The target is a SpoU-type tRNA/rRNA methyltransferase domain protein from the Parcubacteria group: MLPGIKTGTPLICMSDIVVILHNIRSAHNVGSMFRTADAAGVRKIYLAGITPAPVDRLGRVREPFAKVALGAEGYVEWEKVCAAGPLLAALKRDHYKIFAVEQAKRAVPYYAASLGRRRGRAALVLGNEVRGLPAPVLRRADRILEIPMYGRKESLNVAVAFGIVLYHLRCAGIVHGTRAQKRS

The starting design is a 67-residue minibinder: MKKIDKTFKKLKKAASKAISDLQELVMDLGDDEDDQDEIMDEIEEFAEGVFEGIQSLKDELKKLAKQ

Two binder helices lie across a site with a largely uncharged middle and a rim of arginines. In the middle, binder Met27 and Met40 rest on target Ile50, while binder Ile19, Gln23 and Phe51 gather around target Cys82. Binder Glu44 hydrogen-bonds to target His22 and the backbone of Ala84. At the rim, the target's Arg25, Arg57, Arg131 and Arg140 form salt bridges with acidic binder residues.

All structures and binding effects described here are predicted, not measured. Each design adds mutations to the best sequence so far, called the parent, and is compared with it.

## Design 1

The predicted outcome of M27K, Q36E, M40Q and E52D is a loss of binding to the target. Lys27 gives up methionine's packing against target Arg25 and Ile50 and sits near the like-charged Arg62. Gln40 still meets target Ile50, but a polar amide is probably a poorer partner for that hydrocarbon side chain. Glu36 turns a hydrogen bond with target Arg25 into a salt bridge, apparently too little to compensate, and position 52 has no lasting contact either way.

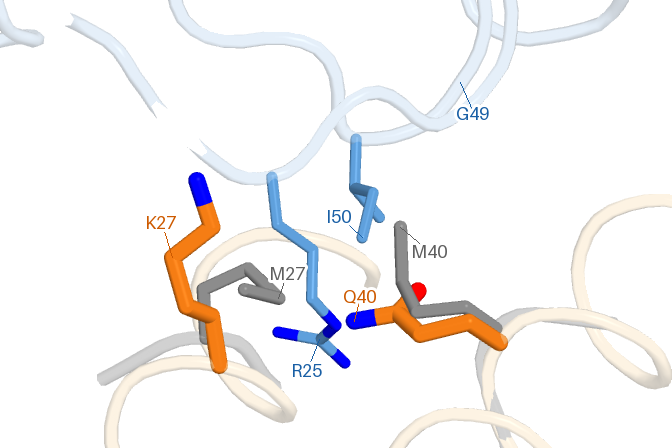
M27K and M40Q near target Arg25, Gly49 and Ile50, with old side chains gray, new ones orange and target residues blue. Only one of the repeated predictions is pictured each time, with dashes for its possible hydrogen bonds; only those that persist from model to model count as bonds in the text.

## Design 2

With D41E and F51M, computed binding stays about where it was. Glu41 keeps the salt bridge to target Arg131, and Met51 covers target Cys82 and Pro86 as phenylalanine does. Both mutations preserve the chemical character of their position, which may explain the tolerance. The starting design remains the parent.

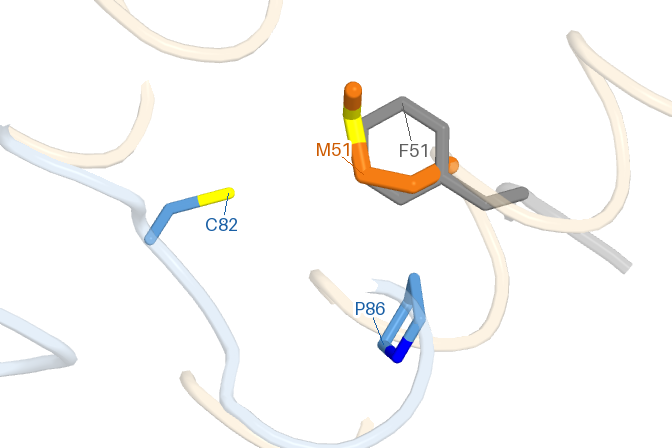
F51M beside target Cys82 and Pro86.

## Design 3

The M27Q, E44I variant is expected to bind far more weakly than the parent. It cannot be placed reliably on the target, so only the old contacts offer clues. Isoleucine cannot reproduce the hydrogen bonds from Glu44 to target His22 and Ala84, and Gln27 puts a polar group where methionine lies against target Ile50. Either could contribute.

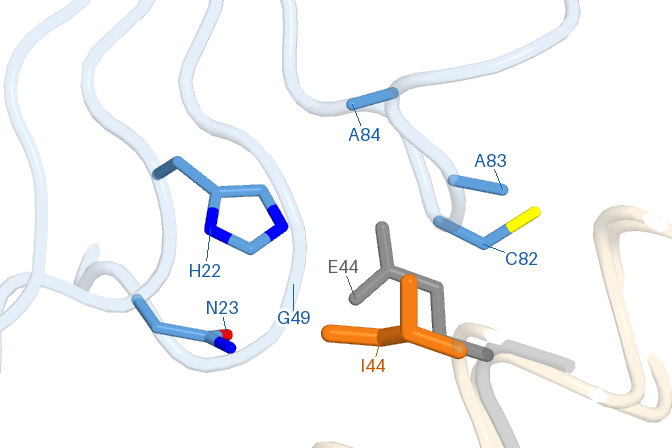
E44I among target His22, Asn23, Cys82, Ala83 and Ala84.

## Design 4

The modelled outcome of M27K, E33D, E38K and M40F is a large gain in binding. Phe40 takes over from methionine on target Ile50, plausibly offering a broader, more rigid nonpolar surface. Asp33 adds a salt bridge and a backbone hydrogen bond to target Arg25, and position 38, previously without a steady partner, now lies against target Arg131.

Lys27 touches target Ile50 here, unlike in Design 1, so a mutation's contacts can depend on its neighbors. No single change can be credited, and all four pass into the new parent.

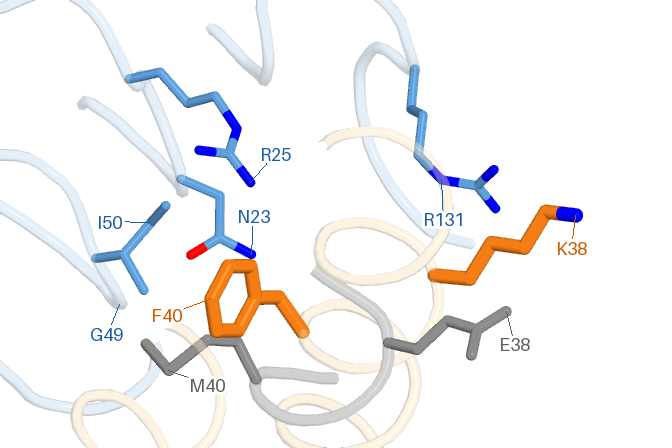
M40F and E38K with target Arg25, Ile50 and Arg131.

## Design 5

When it comes to D21E, D37S, E44D and A47K, predicted binding gets much worse, and no dependable complex emerges. In the parent, Glu44 reaches target His22 and the backbone of Ala84 and Gly85, and aspartate may be too short to satisfy them all. Ser37 removes the charge paired with target Arg25, Lys47 adds bulk beside target Ala83 and Pro86, and Glu21 lengthens the partner of target Arg57.

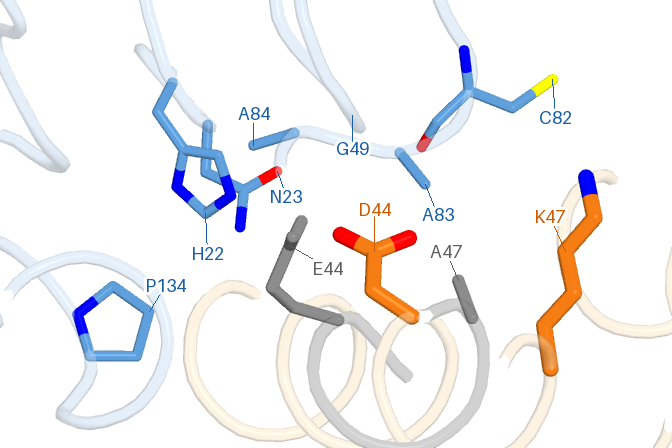
E44D and A47K near target His22, Cys82, Ala83 and Ala84.

## Design 6

The K38D, A47V variant is predicted to show far weaker binding than the parent, with no trustworthy bound arrangement. Ala47 only grazes target Ala83 and Pro86, so branched valine may not fit, and it also suits a helix less well. Asp38 might seem a natural partner for target Arg131, but it lacks the long chain that lysine lays against that residue.

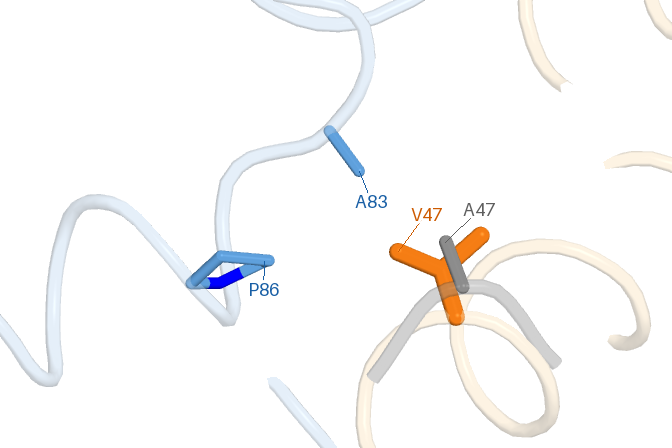
A47V beside target Ala83 and Pro86.

## Design 7

For D35E and E48V, the computed outcome is a gain in binding. Position 35 has no steady target contact before or after. Val48 gives up salt bridges to target Arg139 and Arg140 and merely brushes Gly85, Pro86, Pro136 and Arg140. These contacts do not readily explain the gain, though a charge may be costly beside the two prolines. Both mutations are carried into the new parent.

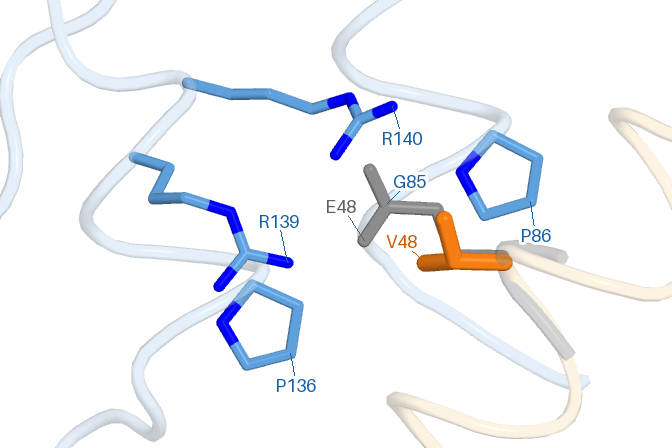
E48V with target Gly85, Pro86, Pro136, Arg139 and Arg140.

## Design 8

With Q36A and F40E, modelled binding gets far worse. Ala36 loses the hydrogen bond to target Arg25. Glu40 gains a salt bridge to that arginine but places a charge against target Ile50, probably a poor exchange for an aromatic ring. The binder also loses the Asp21 salt bridge to target Arg57 and the Lys27 contact with target Ile50.

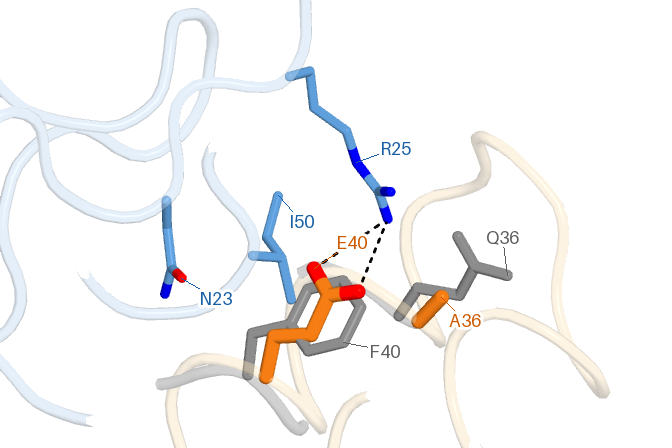
F40E and Q36A near target Asn23, Arg25 and Ile50.

## Design 9

The Q36A, V48E variant is expected to bind much more weakly than the parent. Restoring Glu48 recovers a salt bridge to target Arg140, while Ala36 again lets go of target Arg25, and binder Asp37 loses its hydrogen bond to target Asn128. Sharing Q36A with Design 8 suggests that the glutamine matters, although neither design isolates it.

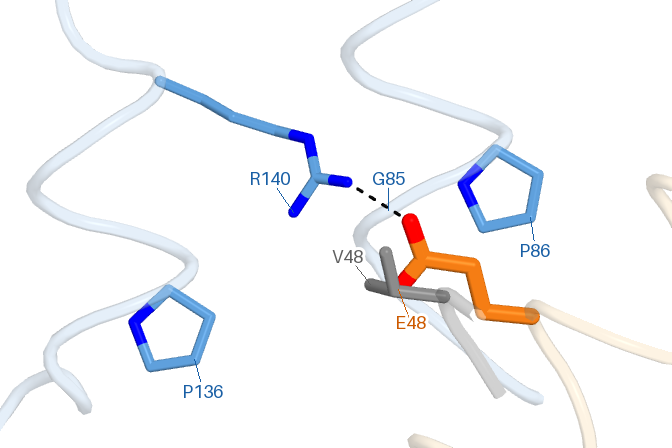
V48E among target Gly85, Pro86, Pro136 and Arg140.

## Design 10

The predicted result of I19L and F51Y is a loss of binding. Leu19 still touches target Cys82, and Tyr51 still covers target Cys82 and Pro86, so the contacts leave the loss unexplained. Altered branching or the added hydroxyl may fit this nonpolar patch less well.

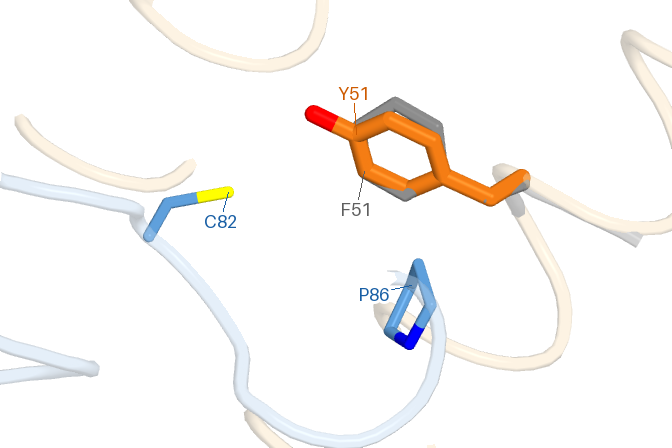
F51Y against target Cys82 and Pro86.

## Design 11

When it comes to F40Y and D41S, computed binding gets worse. Tyr40 stays on target Ile50, though binder Lys27 slips off it. Ser41 loses the salt bridge to target Arg131 and hardly reaches Pro134. The missing charge is a plausible cause, but the tyrosine hydroxyl may share responsibility.

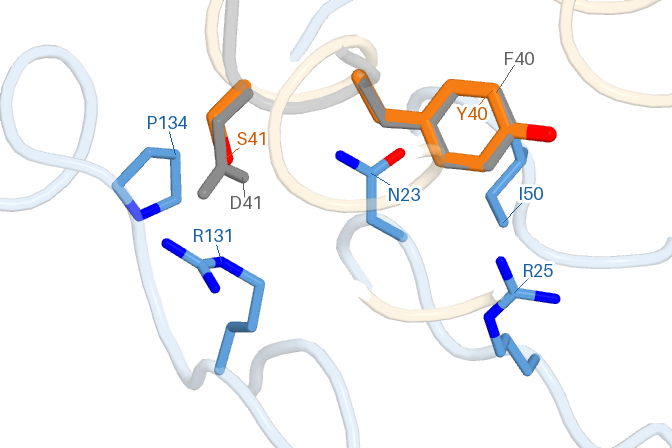
F40Y and D41S with target Arg25, Ile50, Arg131 and Pro134.

## Design 12

The Q23I, V48D variant is predicted to bind far more weakly than the parent. Ile23 keeps the packing against target Gly49 and Ile50 but cannot make glutamine's hydrogen bond to the Cys82 backbone. Asp48 gains a hydrogen bond to the backbone of target Gly85, yet nearby binder residues lose contacts with target Asn128, Arg131 and Pro134, suggesting that the second helix sits less well.

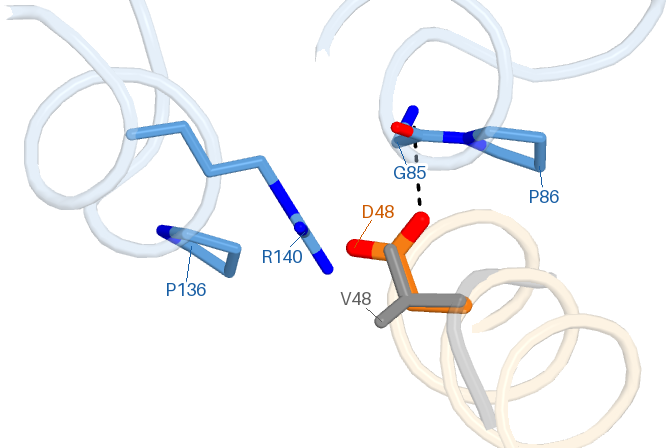
V48D beside target Gly85, Pro86, Pro136 and Arg140.

## Design 13

The modelled outcome of D21K, Q23K, E45A and F51A is a large loss of binding, and the binder's placement becomes uncertain. The mutations remove the acids that pair with target Arg57 and Arg139, the amide bonded to target Cys82, and the ring over target Pro86. The two new lysines may also be repelled by this arginine-rich surface.

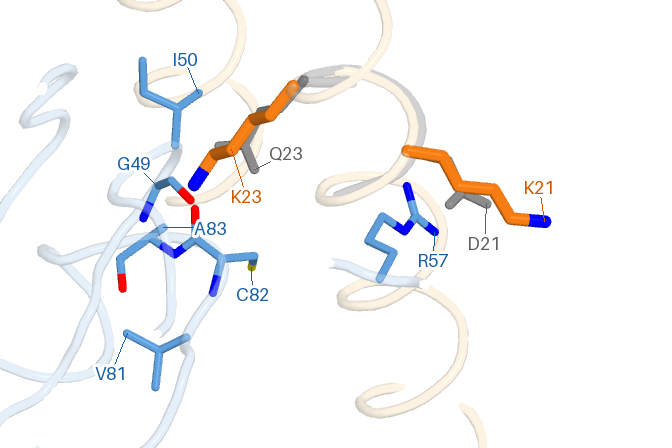
Q23K and D21K, laid onto the parent's pose, near target Gly49, Ile50, Arg57 and Cys82.

## Design 14

With D34E, K38I, E44D and E45F, predicted binding falls steeply. Asp44 keeps the hydrogen bond to target Ala84 but loses those to His22 and Gly85, along with much of its packing, which supports the idea that reach matters here. Phe45 stays against target Pro136 but forfeits the salt bridge to Arg139. Ile38 still meets target Arg131, and Glu34 loses a glancing contact with target Val130.

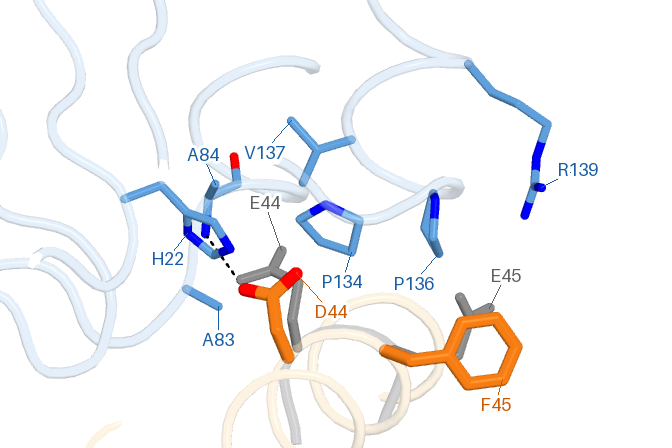
E44D and E45F with target His22, Ala84, Pro136 and Arg139.

## Design 15

The K27R, E44S variant is expected to show much weaker binding than the parent, and it yields no reliable model of the complex. Arg27 preserves the positive charge near target Ile50, whereas Ser44 loses both the length and the charge of glutamate. Every replacement of Glu44 accompanies a large predicted loss, making it the likelier cause, though it is never mutated alone.

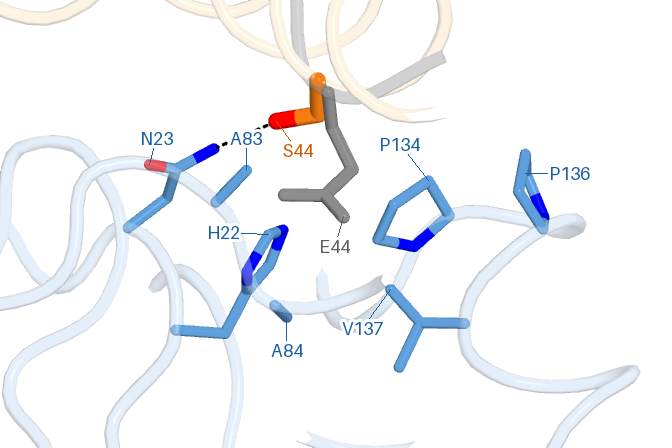
E44S among target His22, Ala83, Ala84, Pro136 and Val137.

## Design 16

The computed outcome of Q23V and F51L is a large loss of binding. Val23 retains only target Ile50, and Leu51 only target Pro86, so both lose hold of target Cys82. Since methionine at position 51 keeps both partners and is tolerated in Design 2, spanning the patch may matter more than having a ring.

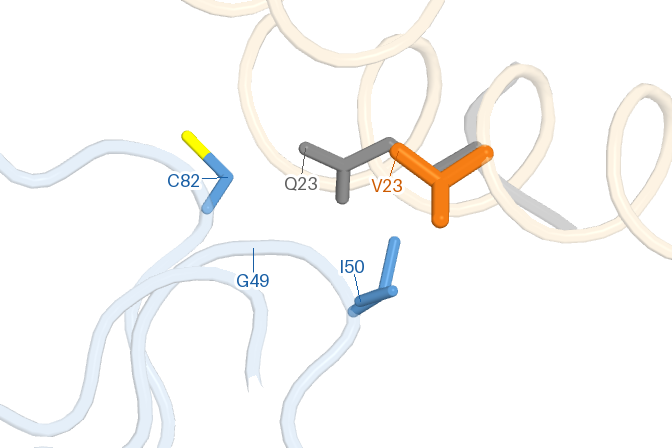
Q23V near target Gly49, Ile50 and Cys82.

## Design 17

When it comes to E24R and D37G, predicted binding gets worse. Arg24 still lies against target Arg57 but now brings a like charge, and binder Asp21 loses its salt bridge there. Gly37 gives up the salt bridge to target Arg25 and the hydrogen bond to Asn128, and glycine may also loosen the helix.

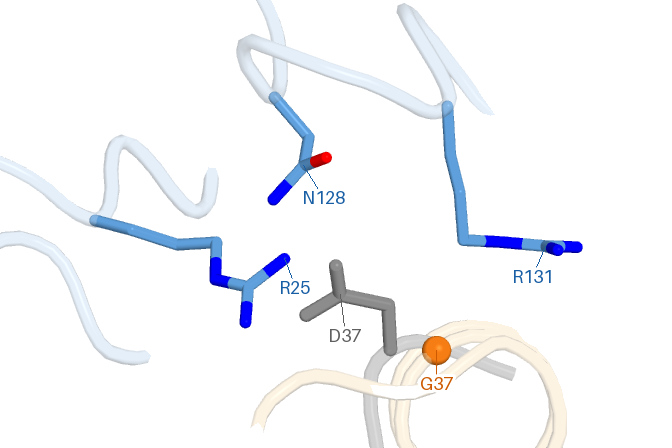
D37G with target Arg25, Asn128 and Arg131.

## What the target favors

The best sequence is Design 7, which carries M27K, E33D, D35E, E38K, M40F and E48V and is predicted to bind far better than the start: MKKIDKTFKKLKKAASKAISDLQELVKDLGDDDDEQDKIFDEIEEFAVGVFEGIQSLKDELKKLAKQ

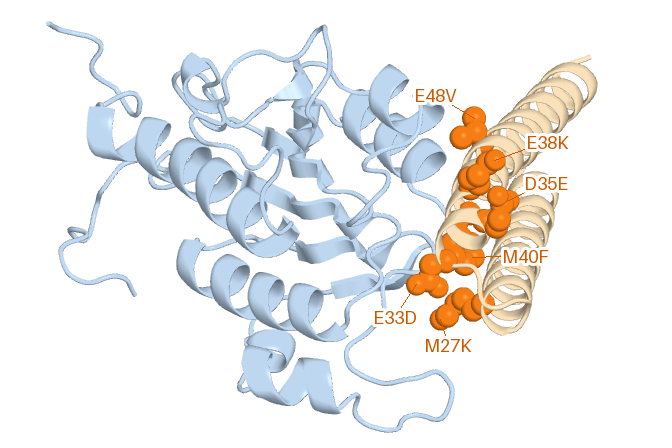
The final complex, with the target pale blue, the binder pale orange and side chains that differ from the start as orange spheres.

Because the mutations come in groups, preferences at single positions are inferences. In the middle of the site, the predictions favor two polar anchors on the binder: Glu44, long enough to bond to target His22 and the Ala84 and Gly85 backbone, and Gln23, bonded to the backbone of target Cys82. They also favor nonpolar cover, with Phe40 on target Ile50, Ile19 on target Cys82, and phenylalanine or methionine at position 51 across target Cys82 and Pro86.

At the rim, they favor binder Asp33, Gln36 and Asp37 around target Arg25, Lys38 and either acid at position 41 beside target Arg131, and binder Asp21 and Glu45 facing target Arg57 and Arg139, respectively. They disfavor shortening Glu44, enlarging Ala47, adding polarity at position 40 and putting more positive charge near target Arg57. An acid is not favored beside every arginine, however: at binder position 48, the best predicted design has valine and forgoes the salt bridge.